# Minibinder swaps against spindle and kinetochore-associated protein 2

The target is spindle and kinetochore-associated protein 2 isoform X1 from Syngnathinae, possibly one domain of it.

Target sequence: METIVEKLEVMFSKSEAQLDYIENRLKLELINHTAENGCFSEENPVMMLDRLRAVKAKHKVLFSQMSEIAAAQNECMFSIRNKVNGVIPLMQHFQQTGVEVFTRHVDFTKIMISPSRNLPCCDRTISCKFNQFP

Starting minibinder: MKELLQEFIGNLEEMAELGKEAIESNGGDPDSEIMQAIRDFLYDMVELLEMIIDNNDDIDDDDKAELRRKKRRIEQILDSM

Predicted complex (target, then binder):
């Protein structure tokens, strides 16, 4: 599943190409204007190119930050998946041994003193009468 | 130029929509550092777009009006972020 940050990263990559095209067109227009008009144009093409270069610099920084965040999100998702995968075998193990615990539950009501593992009490009683198998 | 600007604006609008979606996914909190930086960047691009539209003689008035309309739509998205 592609994250929103990854989608934004793709759009930033497309923007880089578009900004390059716009810059080249403005440079060409500036050259053509200068050649035809002897530098009549005041500062608009120069200002647009300066503004564009500032935007490209900011774009580069953001693109780097977005890439870093996307990589961090992917690493986080990988770590979560590994933890979930580790929990699944434990859940299956507890489900397999849950029949044994239920059998010992009958004994528990009679003698609750000996097994230390049975001491963690549910104060709520076994309303959880733990259906350990689906 | 016209087609280049139309592609550029379309990309900007999509970026703005994704940024808004990111904020909504984060419980409506727009204050993350990266989301604010993206929002500020998109405003800068919108201002650059306006300068280019206003100073481009190759684009007729009807096409400029359409580009400005799309620019305003992007601004509305950014303002709602």
């Amino acid at each position: 599943m592609e994250t929103i940050v990854e989608k934004l990263e793709v759009m930033f990559s497309k923007s880089e190409a578009q900004l390059d095209y716009i810059e080249n067109r403005l440079k060409l227009e500036l050259i053509n204007h200068t050649a035809e008009n002897g530098c009549f144009s005041e500062e608009n093409p120069v200002m647009m190119l300066d503004r564009l270069r500032a935007v490209k610099a900011k774009h580069k920084v953001l693109f780097s930050q977005m890439s870093e965040i996307a990589a961090a999100q992917n690493e986080c998702m990988f770590s979560i998946r590994n933890k979930v995968n580790g929990v699944i075998p434990l859940m299956q193990h507890f489900q397999q041994t849950g029949v044994e615990v239920f059998t010992r539950h009958v004994d528990f009501t009679k003698i609750m003193i000996s097994p230390s593992r049975n001491l963690p009490c549910c104060d709520r009683t076994i309303s959880c009468k733990f259906n350990q198998f689906p | 130029m016209k087609e280049l600007l139309q592609e550029f604006i379309g990309n900007l609008e999509e970026m703005a929509e994704l940024g808004k979606e990111a904020i909504e996914s984060n419980g409506g909190d727009p204050d993350s550092e990266i989301m604010q930086a993206i929002r500020d960047f998109l405003y800068d691009m919108v201002e650059l777009l306006e300068m280019i539209i206003d100073n481009n003689d190759d684009i007729d008035d009807d096409d400029k009006a359409e580009l400005r309309r799309k620019k305003r739509r992007i601004e509305q998205i950014l303002d709602s972020m």

Every structure and outcome here comes from computational prediction, and none is measured in an assay.

## 1. Positions 19 and 37

The mutant swaps G to Q at position 19 in helix 1 and A to V at position 37 in helix 2. Predicted affinity falls. Neither it nor the starting design, which remains the template, docks reliably, so contacts cannot say whether either larger side chain is responsible.

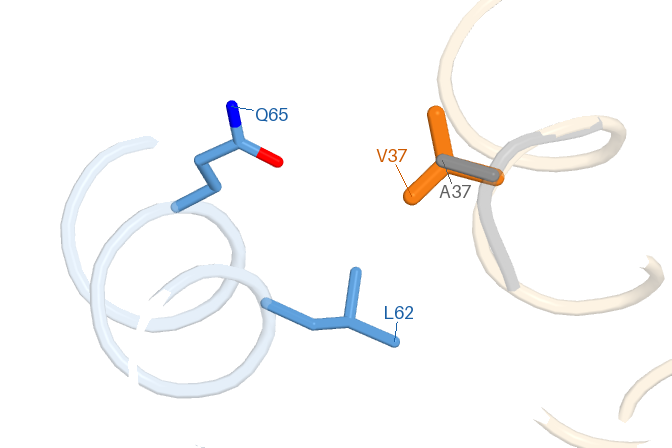
A to V at binder position 37, with the old side chain gray, the new one orange and target L62 and Q65 blue. Only one of the repeated predictions is pictured each time, with dashes for its possible hydrogen bonds; the description keeps to bonds found in a majority of the models.

## 2. Position 52

Swapping I to E at position 52 in helix 2 makes the modelled interaction weaker, and the swap is dropped. Placement on the target is uncertain before and after. A charge may be unwelcome at this hydrophobic position, but that is an inference from chemistry alone.

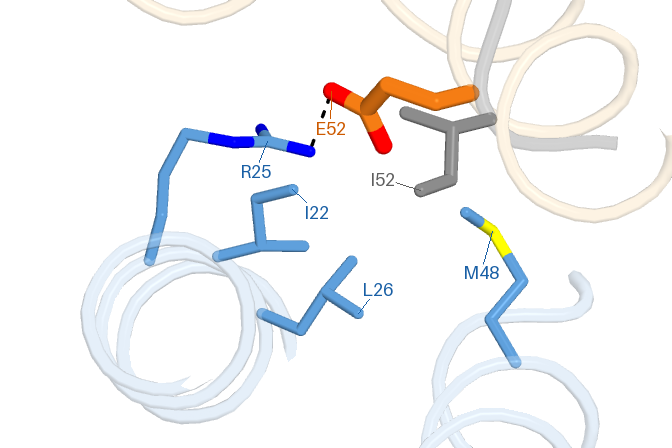
I to E at binder position 52, with target I22, R25, L26 and M48.

## 3. Positions 11 and 52

With N to Q at position 11 in helix 1 and I to V at position 52, the binder is predicted to bind more weakly. The amide gets longer and the branched side chain shorter, but without a dependable pose their effects cannot be traced. Neither is kept.

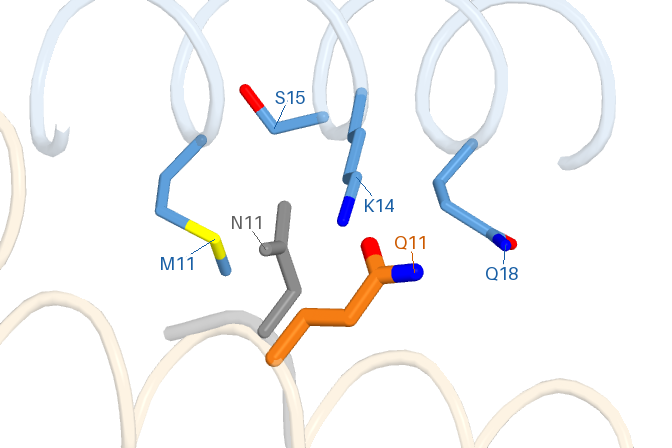
N to Q at binder position 11, with target M11, K14, S15 and Q18.

## 4. Positions 5, 11 and 58

This mutant combines L to R at position 5, N to M at position 11 and D to P at loop position 58. The modelled interface deteriorates, so the template stays. Charge, polarity and backbone freedom change together, and the unresolved docking offers no explanation.

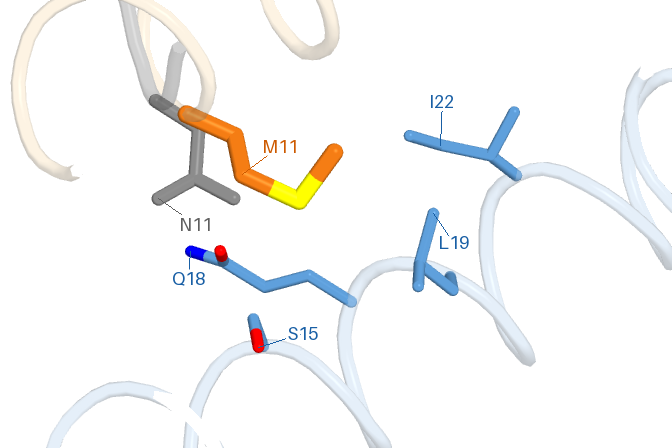
N to M at binder position 11, with the old binder laid onto the new pose beside target S15, Q18, L19 and I22.

## 5. Position 73

R to K at position 73 in helix 3 leaves predicted affinity about level and is not adopted. The swap preserves the positive charge, and binder K73 forms no lasting contact with the target.

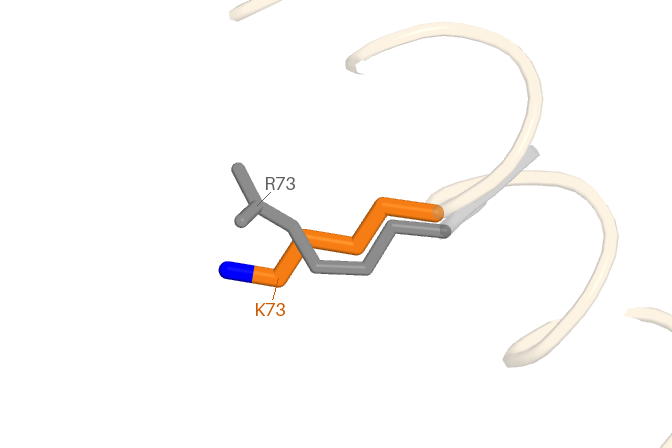
R to K at binder position 73, with no target residue near enough to draw.

## 6. Position 18

After L to Y at position 18 in helix 1, the modelled interaction is essentially unchanged. The aromatic ring does not settle the binder's placement, so this says little about the room available there. The template keeps leucine.

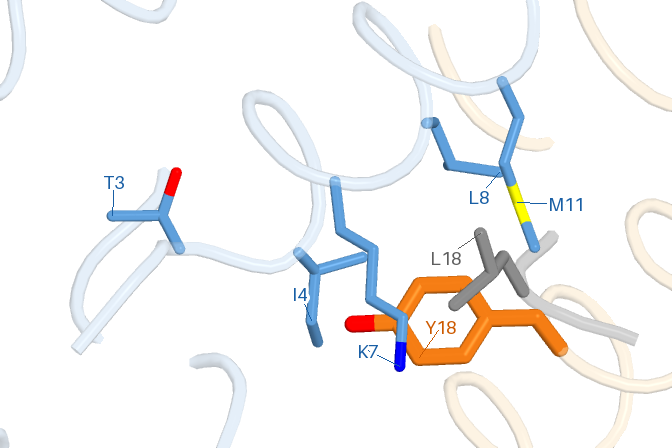
L to Y at binder position 18, with target T3, I4, K7, L8 and M11.

## 7. Positions 18 and 47

The swaps are L to F at position 18 and E to D at position 47 in helix 2. Predicted affinity falls, and both are discarded. One adds bulk and the other shortens an acid, but there are no trustworthy contacts to interpret.

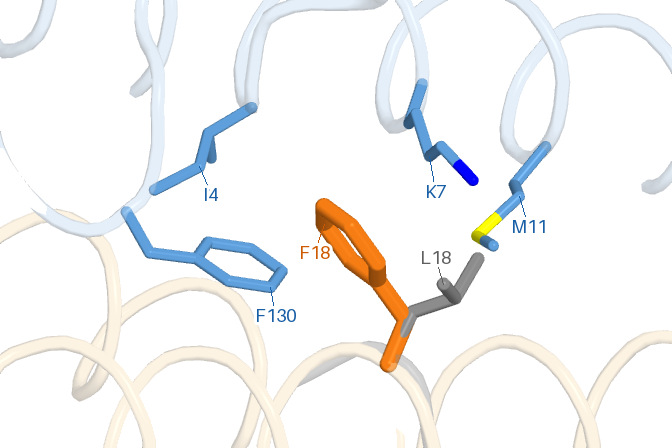
L to F at binder position 18, with the old binder laid onto the new pose beside target I4, K7, M11 and F130.

## 8. Position 52

I to L at position 52 makes no appreciable difference to the modelled interface, and isoleucine stays. Docking is still uncertain. Leucine preserves size and hydrophobicity, which may be why it is tolerated where glutamate is not.

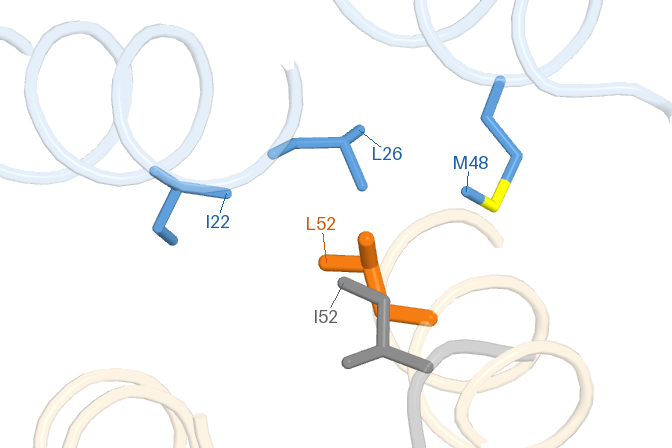
I to L at binder position 52, with target I22, L26 and M48.

## 9. Position 4

With L to E at position 4 in helix 1, the modelled interaction gets stronger, and this mutant becomes the template. The previously unplaced binder now has a defined pose, with its E4 lying against target Y21 and hydrogen bonding to it. A carboxylate can accept a bond from a tyrosine hydroxyl, which leucine's side chain cannot, and this may help register the helix.

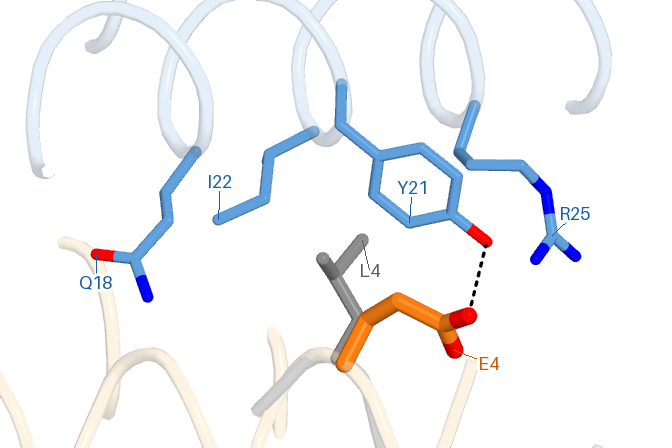
L to E at binder position 4, with target Q18, Y21, I22 and R25.

## 10. Positions 14, 18 and 47

The mutant carries E to Y at position 14, L to F at position 18 and E to F at position 47. Predicted affinity falls sharply, and all are rejected.

In the template, binder E14 rests on target M11, binder L18 meets target K7 and L8, and binder E47 forms a salt bridge with target R51. The mutant has no reliable pose. Phenylalanine cannot make that salt bridge, and the rings may crowd helix 1, but no single cause is isolated.

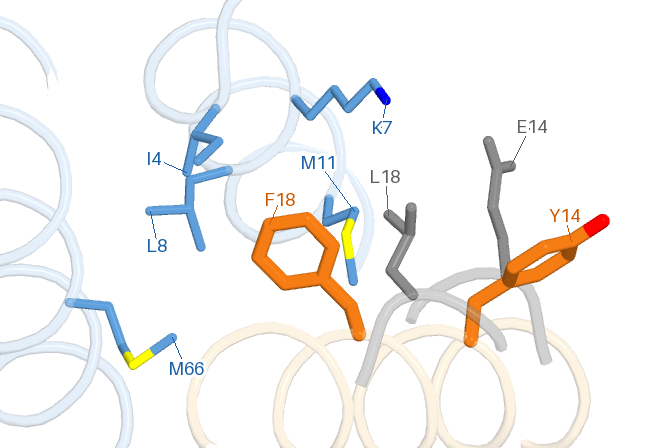
L to F at binder position 18 and E to Y at position 14, with target I4, K7, L8, M11 and M66.

## 11. Positions 8 and 74

F to L at position 8 in helix 1 comes with I to V at position 74 in helix 3. The modelled interface improves, and both enter the template.

Binder F8 touches target Q18, L19 and I22, whereas the leucine reaches only Q18. Position 74 stays out of regular contact. Binder I52 gains packing with target M48, while target Q18 loses a backbone hydrogen bond with binder E7 and packing with binder N11. A smaller residue at position 8 might let the helices seat differently, though the contacts do not clearly explain the gain and either swap could contribute.

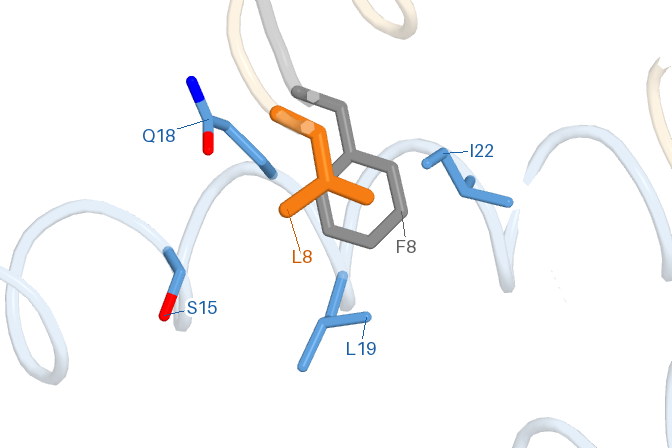
F to L at binder position 8, with target S15, Q18, L19 and I22.

## 12. Position 11

On swapping N to E at position 11, the binder is predicted to bind far more weakly, so asparagine stays. Binder N11 sits against target M11 and hydrogen bonds to target Q18, while the mutant loses its defined pose. The longer, charged side chain, which cannot donate a hydrogen bond, may fit poorly in this template.

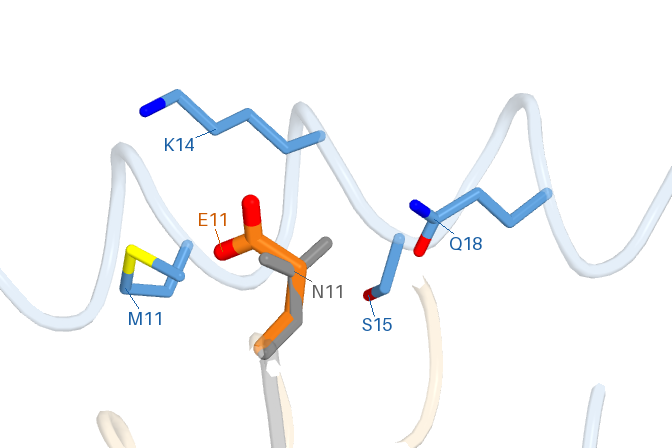
N to E at binder position 11, with the mutant laid onto the earlier pose beside target M11, K14, S15 and Q18.

## 13. Positions 4, 7 and 54

Here the swaps are E to L at position 4, E to D at position 7 and D to E at position 54. The modelled interaction gets weaker, and none is retained.

Binder L4 touches target I22 as well as the Y21 that glutamate contacts. Either acid at position 7 only grazes target Q18, and position 54 in helix 2 stays unengaged. The result agrees with the earlier preference for glutamate at position 4, although the extra contact does not explain it and the other swaps may matter.

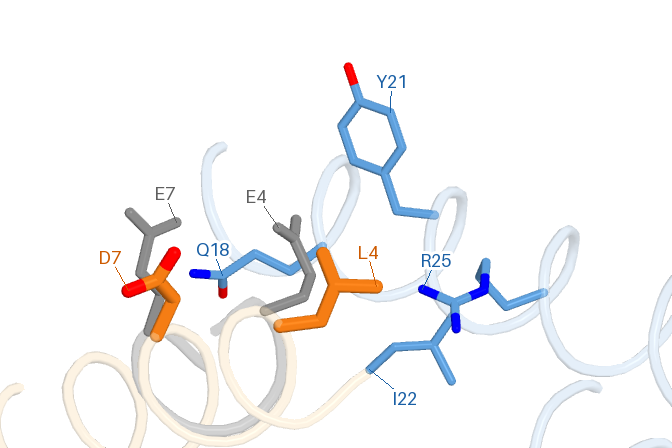
E to L at binder position 4 and E to D at position 7, with target Q18, Y21, I22 and R25.

## 14. Position 7

Predicted affinity holds steady with E to S at position 7 in helix 1, and the template is unchanged. Binder E7 only brushes target Q18, while serine makes side-chain and backbone hydrogen bonds with it. Such bonds may merely replace ones to water, bringing little net gain.

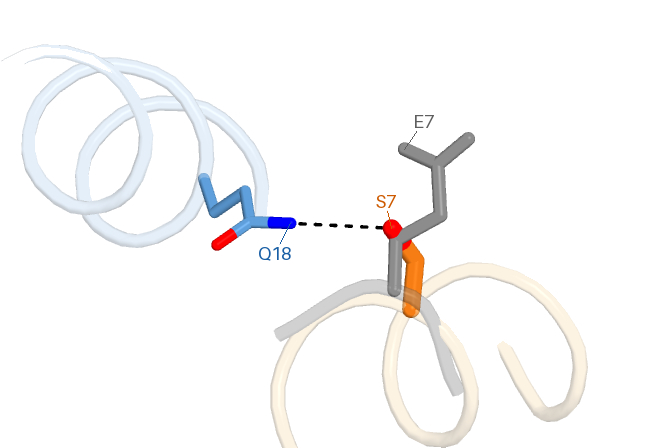
E to S at binder position 7, with target Q18.

## 15. Position 30

The mutant with P to I at position 30, in the loop between helices 1 and 2, is predicted to bind more tightly. It becomes the template. The proline has no persistent target contact, but isoleucine nestles against target V5, even as binder I34 loses its packing with target I69. The new hydrophobic pairing plausibly helps, as might freeing the backbone from proline's ring.

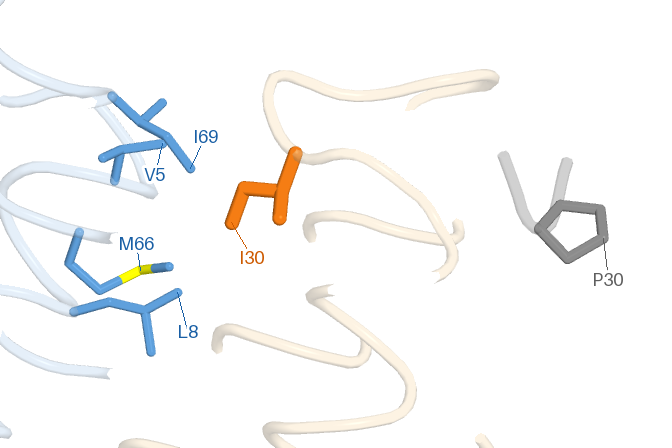
P to I at binder position 30, with the old binder laid onto the new pose beside target V5, L8, M66 and I69.

## 16. Positions 10, 29 and 34

This mutant has G to A at position 10, D to G at position 29 and I to K at position 34. Predicted affinity rises, and all are carried forward.

Position 10 does not engage the target, though alanine may stabilize helix 1. In the loop, binder D29 leans on target V5, while glycine just skims target I69 and Q73. In helix 2, binder I34 only brushes target L62, Q65, M66 and I69, whereas lysine lies firmly along Q65 and I69. Moving an acid away from valine and adding lysine's long aliphatic stem could both help, but credit belongs to the set.

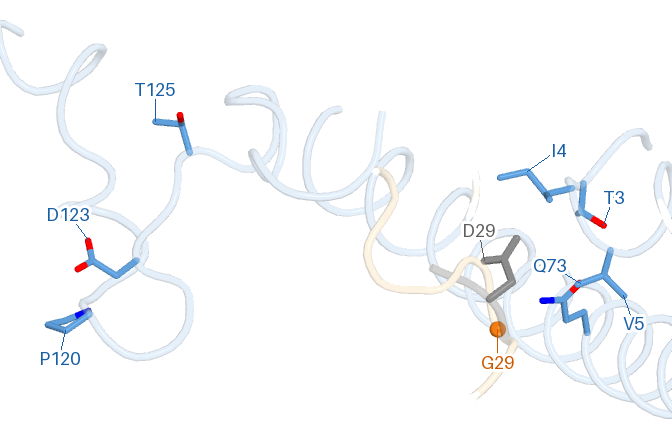
D to G at binder position 29, with target residues including I4, V5 and Q73.

## 17. Positions 11, 14 and 41

Combining N to E at position 11, E to V at position 14 and F to L at position 41 leaves the modelled interaction about the same. The template stands.

Binder E11 gives up asparagine's bond to target Q18, but touches target M11 and K14 and hydrogen bonds to the backbone of target S15. Binder V14 keeps the contact with target M11. In helix 2, binder L41 retains target F12, H59 and L62 and trades V55 for K58. Binder M1 gains target I22 and L26, binder E4 gains I22, and binder M51 loses target R51.

Glutamate at position 11 is therefore tolerated here despite its earlier cost. Removing the nearby acid at position 14 might compensate, but the template has also changed since then.

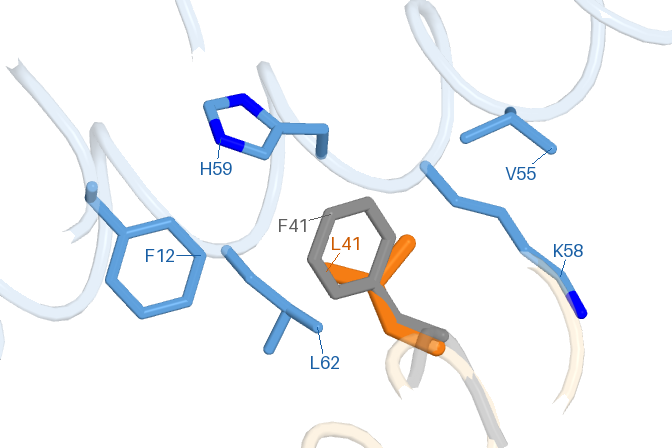
F to L at binder position 41, with target F12, V55, K58, H59 and L62.

## 18. Positions 28, 41 and 75

The swaps are G to S at position 28, F to L at position 41 and E to L at position 75. Predicted affinity hardly moves, and they are not kept.

Loop position 28 preserves its backbone hydrogen bond with target Q73, and position 75 in helix 3 stays clear of the target. Binder L41 again exchanges target V55 for K58, while binder A37 picks up target L62 and binder L48 picks up target R51. Position 41 appears to accept a hydrophobic side chain without a ring.

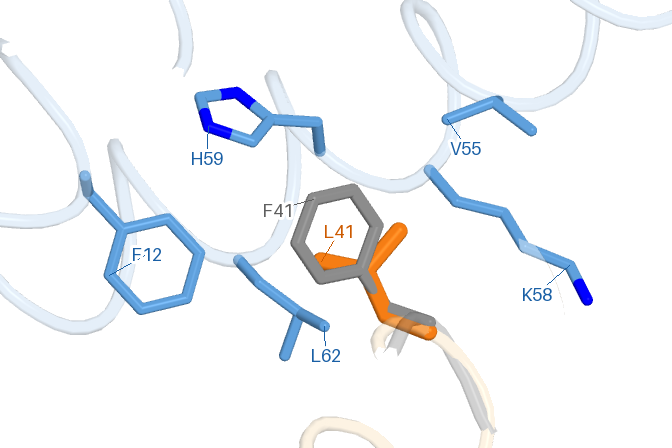
F to L at binder position 41, surrounded by target F12, V55, K58, H59 and L62.

## 19. Positions 8, 11 and 45

With L to N at position 8, N to L at position 11 and M to L at position 45, the modelled interface deteriorates. The template is retained.

Beyond leucine's contact with target Q18, binder N8 adds hydrogen bonds to it and touches target Y21. Binder L11 meets target M11, K14 and Q18 but loses the hydrogen bond. In helix 2, binder L45 keeps target V55 but misses L19, which methionine reaches. Binder M51 and I52 lose target M47 and M48, respectively, while binder E47 and L48 gain packing with target R51 and M48. The new polar bonds may not repay the lost hydrophobic contacts, though the swaps cannot be separated.

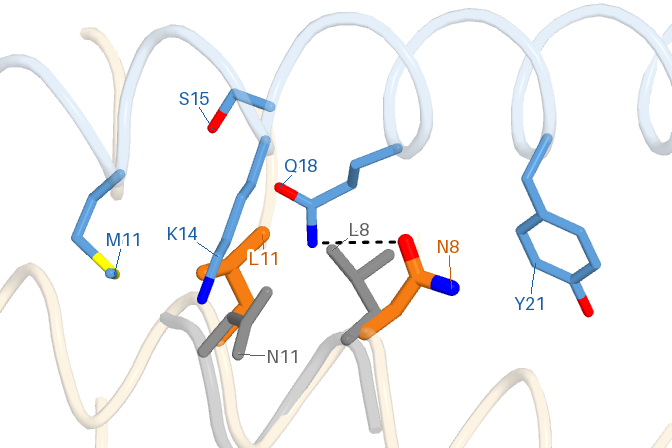
N to L at binder position 11 and L to N at position 8, with the old binder laid onto the new pose beside target M11, K14, S15, Q18 and Y21.

## What the predictions favor

The best design is mutant 16: MKEELQELIANLEEMAELGKEAIESNGGGIDSEKMQAIRDFLYDMVELLEMIIDNNDDIDDDDKAELRRKKRRVEQILDSM

It is predicted to bind far more tightly than the start, with a well-defined interface. Its changed residues are E4, L8, A10, G29, I30, K34 and V74.

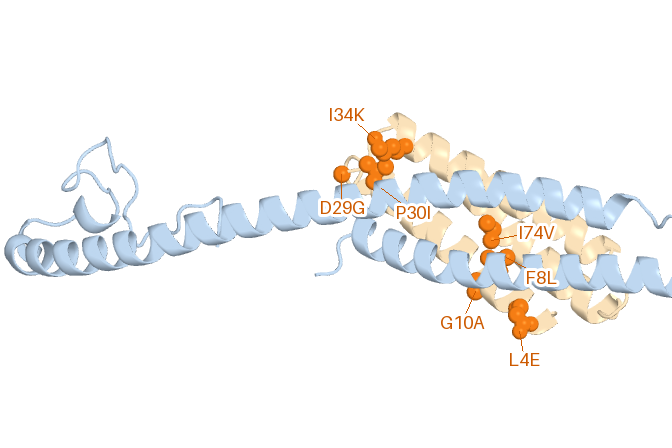
The final complex, with the target pale blue, the binder pale orange and side chains that differ from the start as orange spheres.

The predictions favor a hydrophobic interface carried by helices 1 and 2 and their connecting loop. Binder M15 covers target L8, M11 and F12, and binder L18 covers target I4, K7 and L8. Binder I38 meets target L62 and M66, F41 sits among target F12, V55, H59 and L62, and M45 reaches target L19 and V55. Binder L48, M51 and I52 continue along target M47, M48 and L52. Several of these are never varied, so their support is structural only.

Single swaps give the clearest advice: glutamate at position 4 beside target Y21, isoleucine at position 30 against target V5, and asparagine at position 11 by target Q18. Leucine at position 8, glycine at 29 and lysine at 34 are favored only within combinations. Binder acids D44 and E47 pair with target K58 and R51, while binder G28 and N55 hydrogen bond with target Q73 and N44.

The predictions argue against glutamate at position 52, glutamate introduced alone at position 11, and aromatic rings placed together at positions 14, 18 and 47. Extra hydrogen bonds to target Q18 bring no predicted gain, so the favored binder preserves its hydrophobic packing and the polar pairs around it.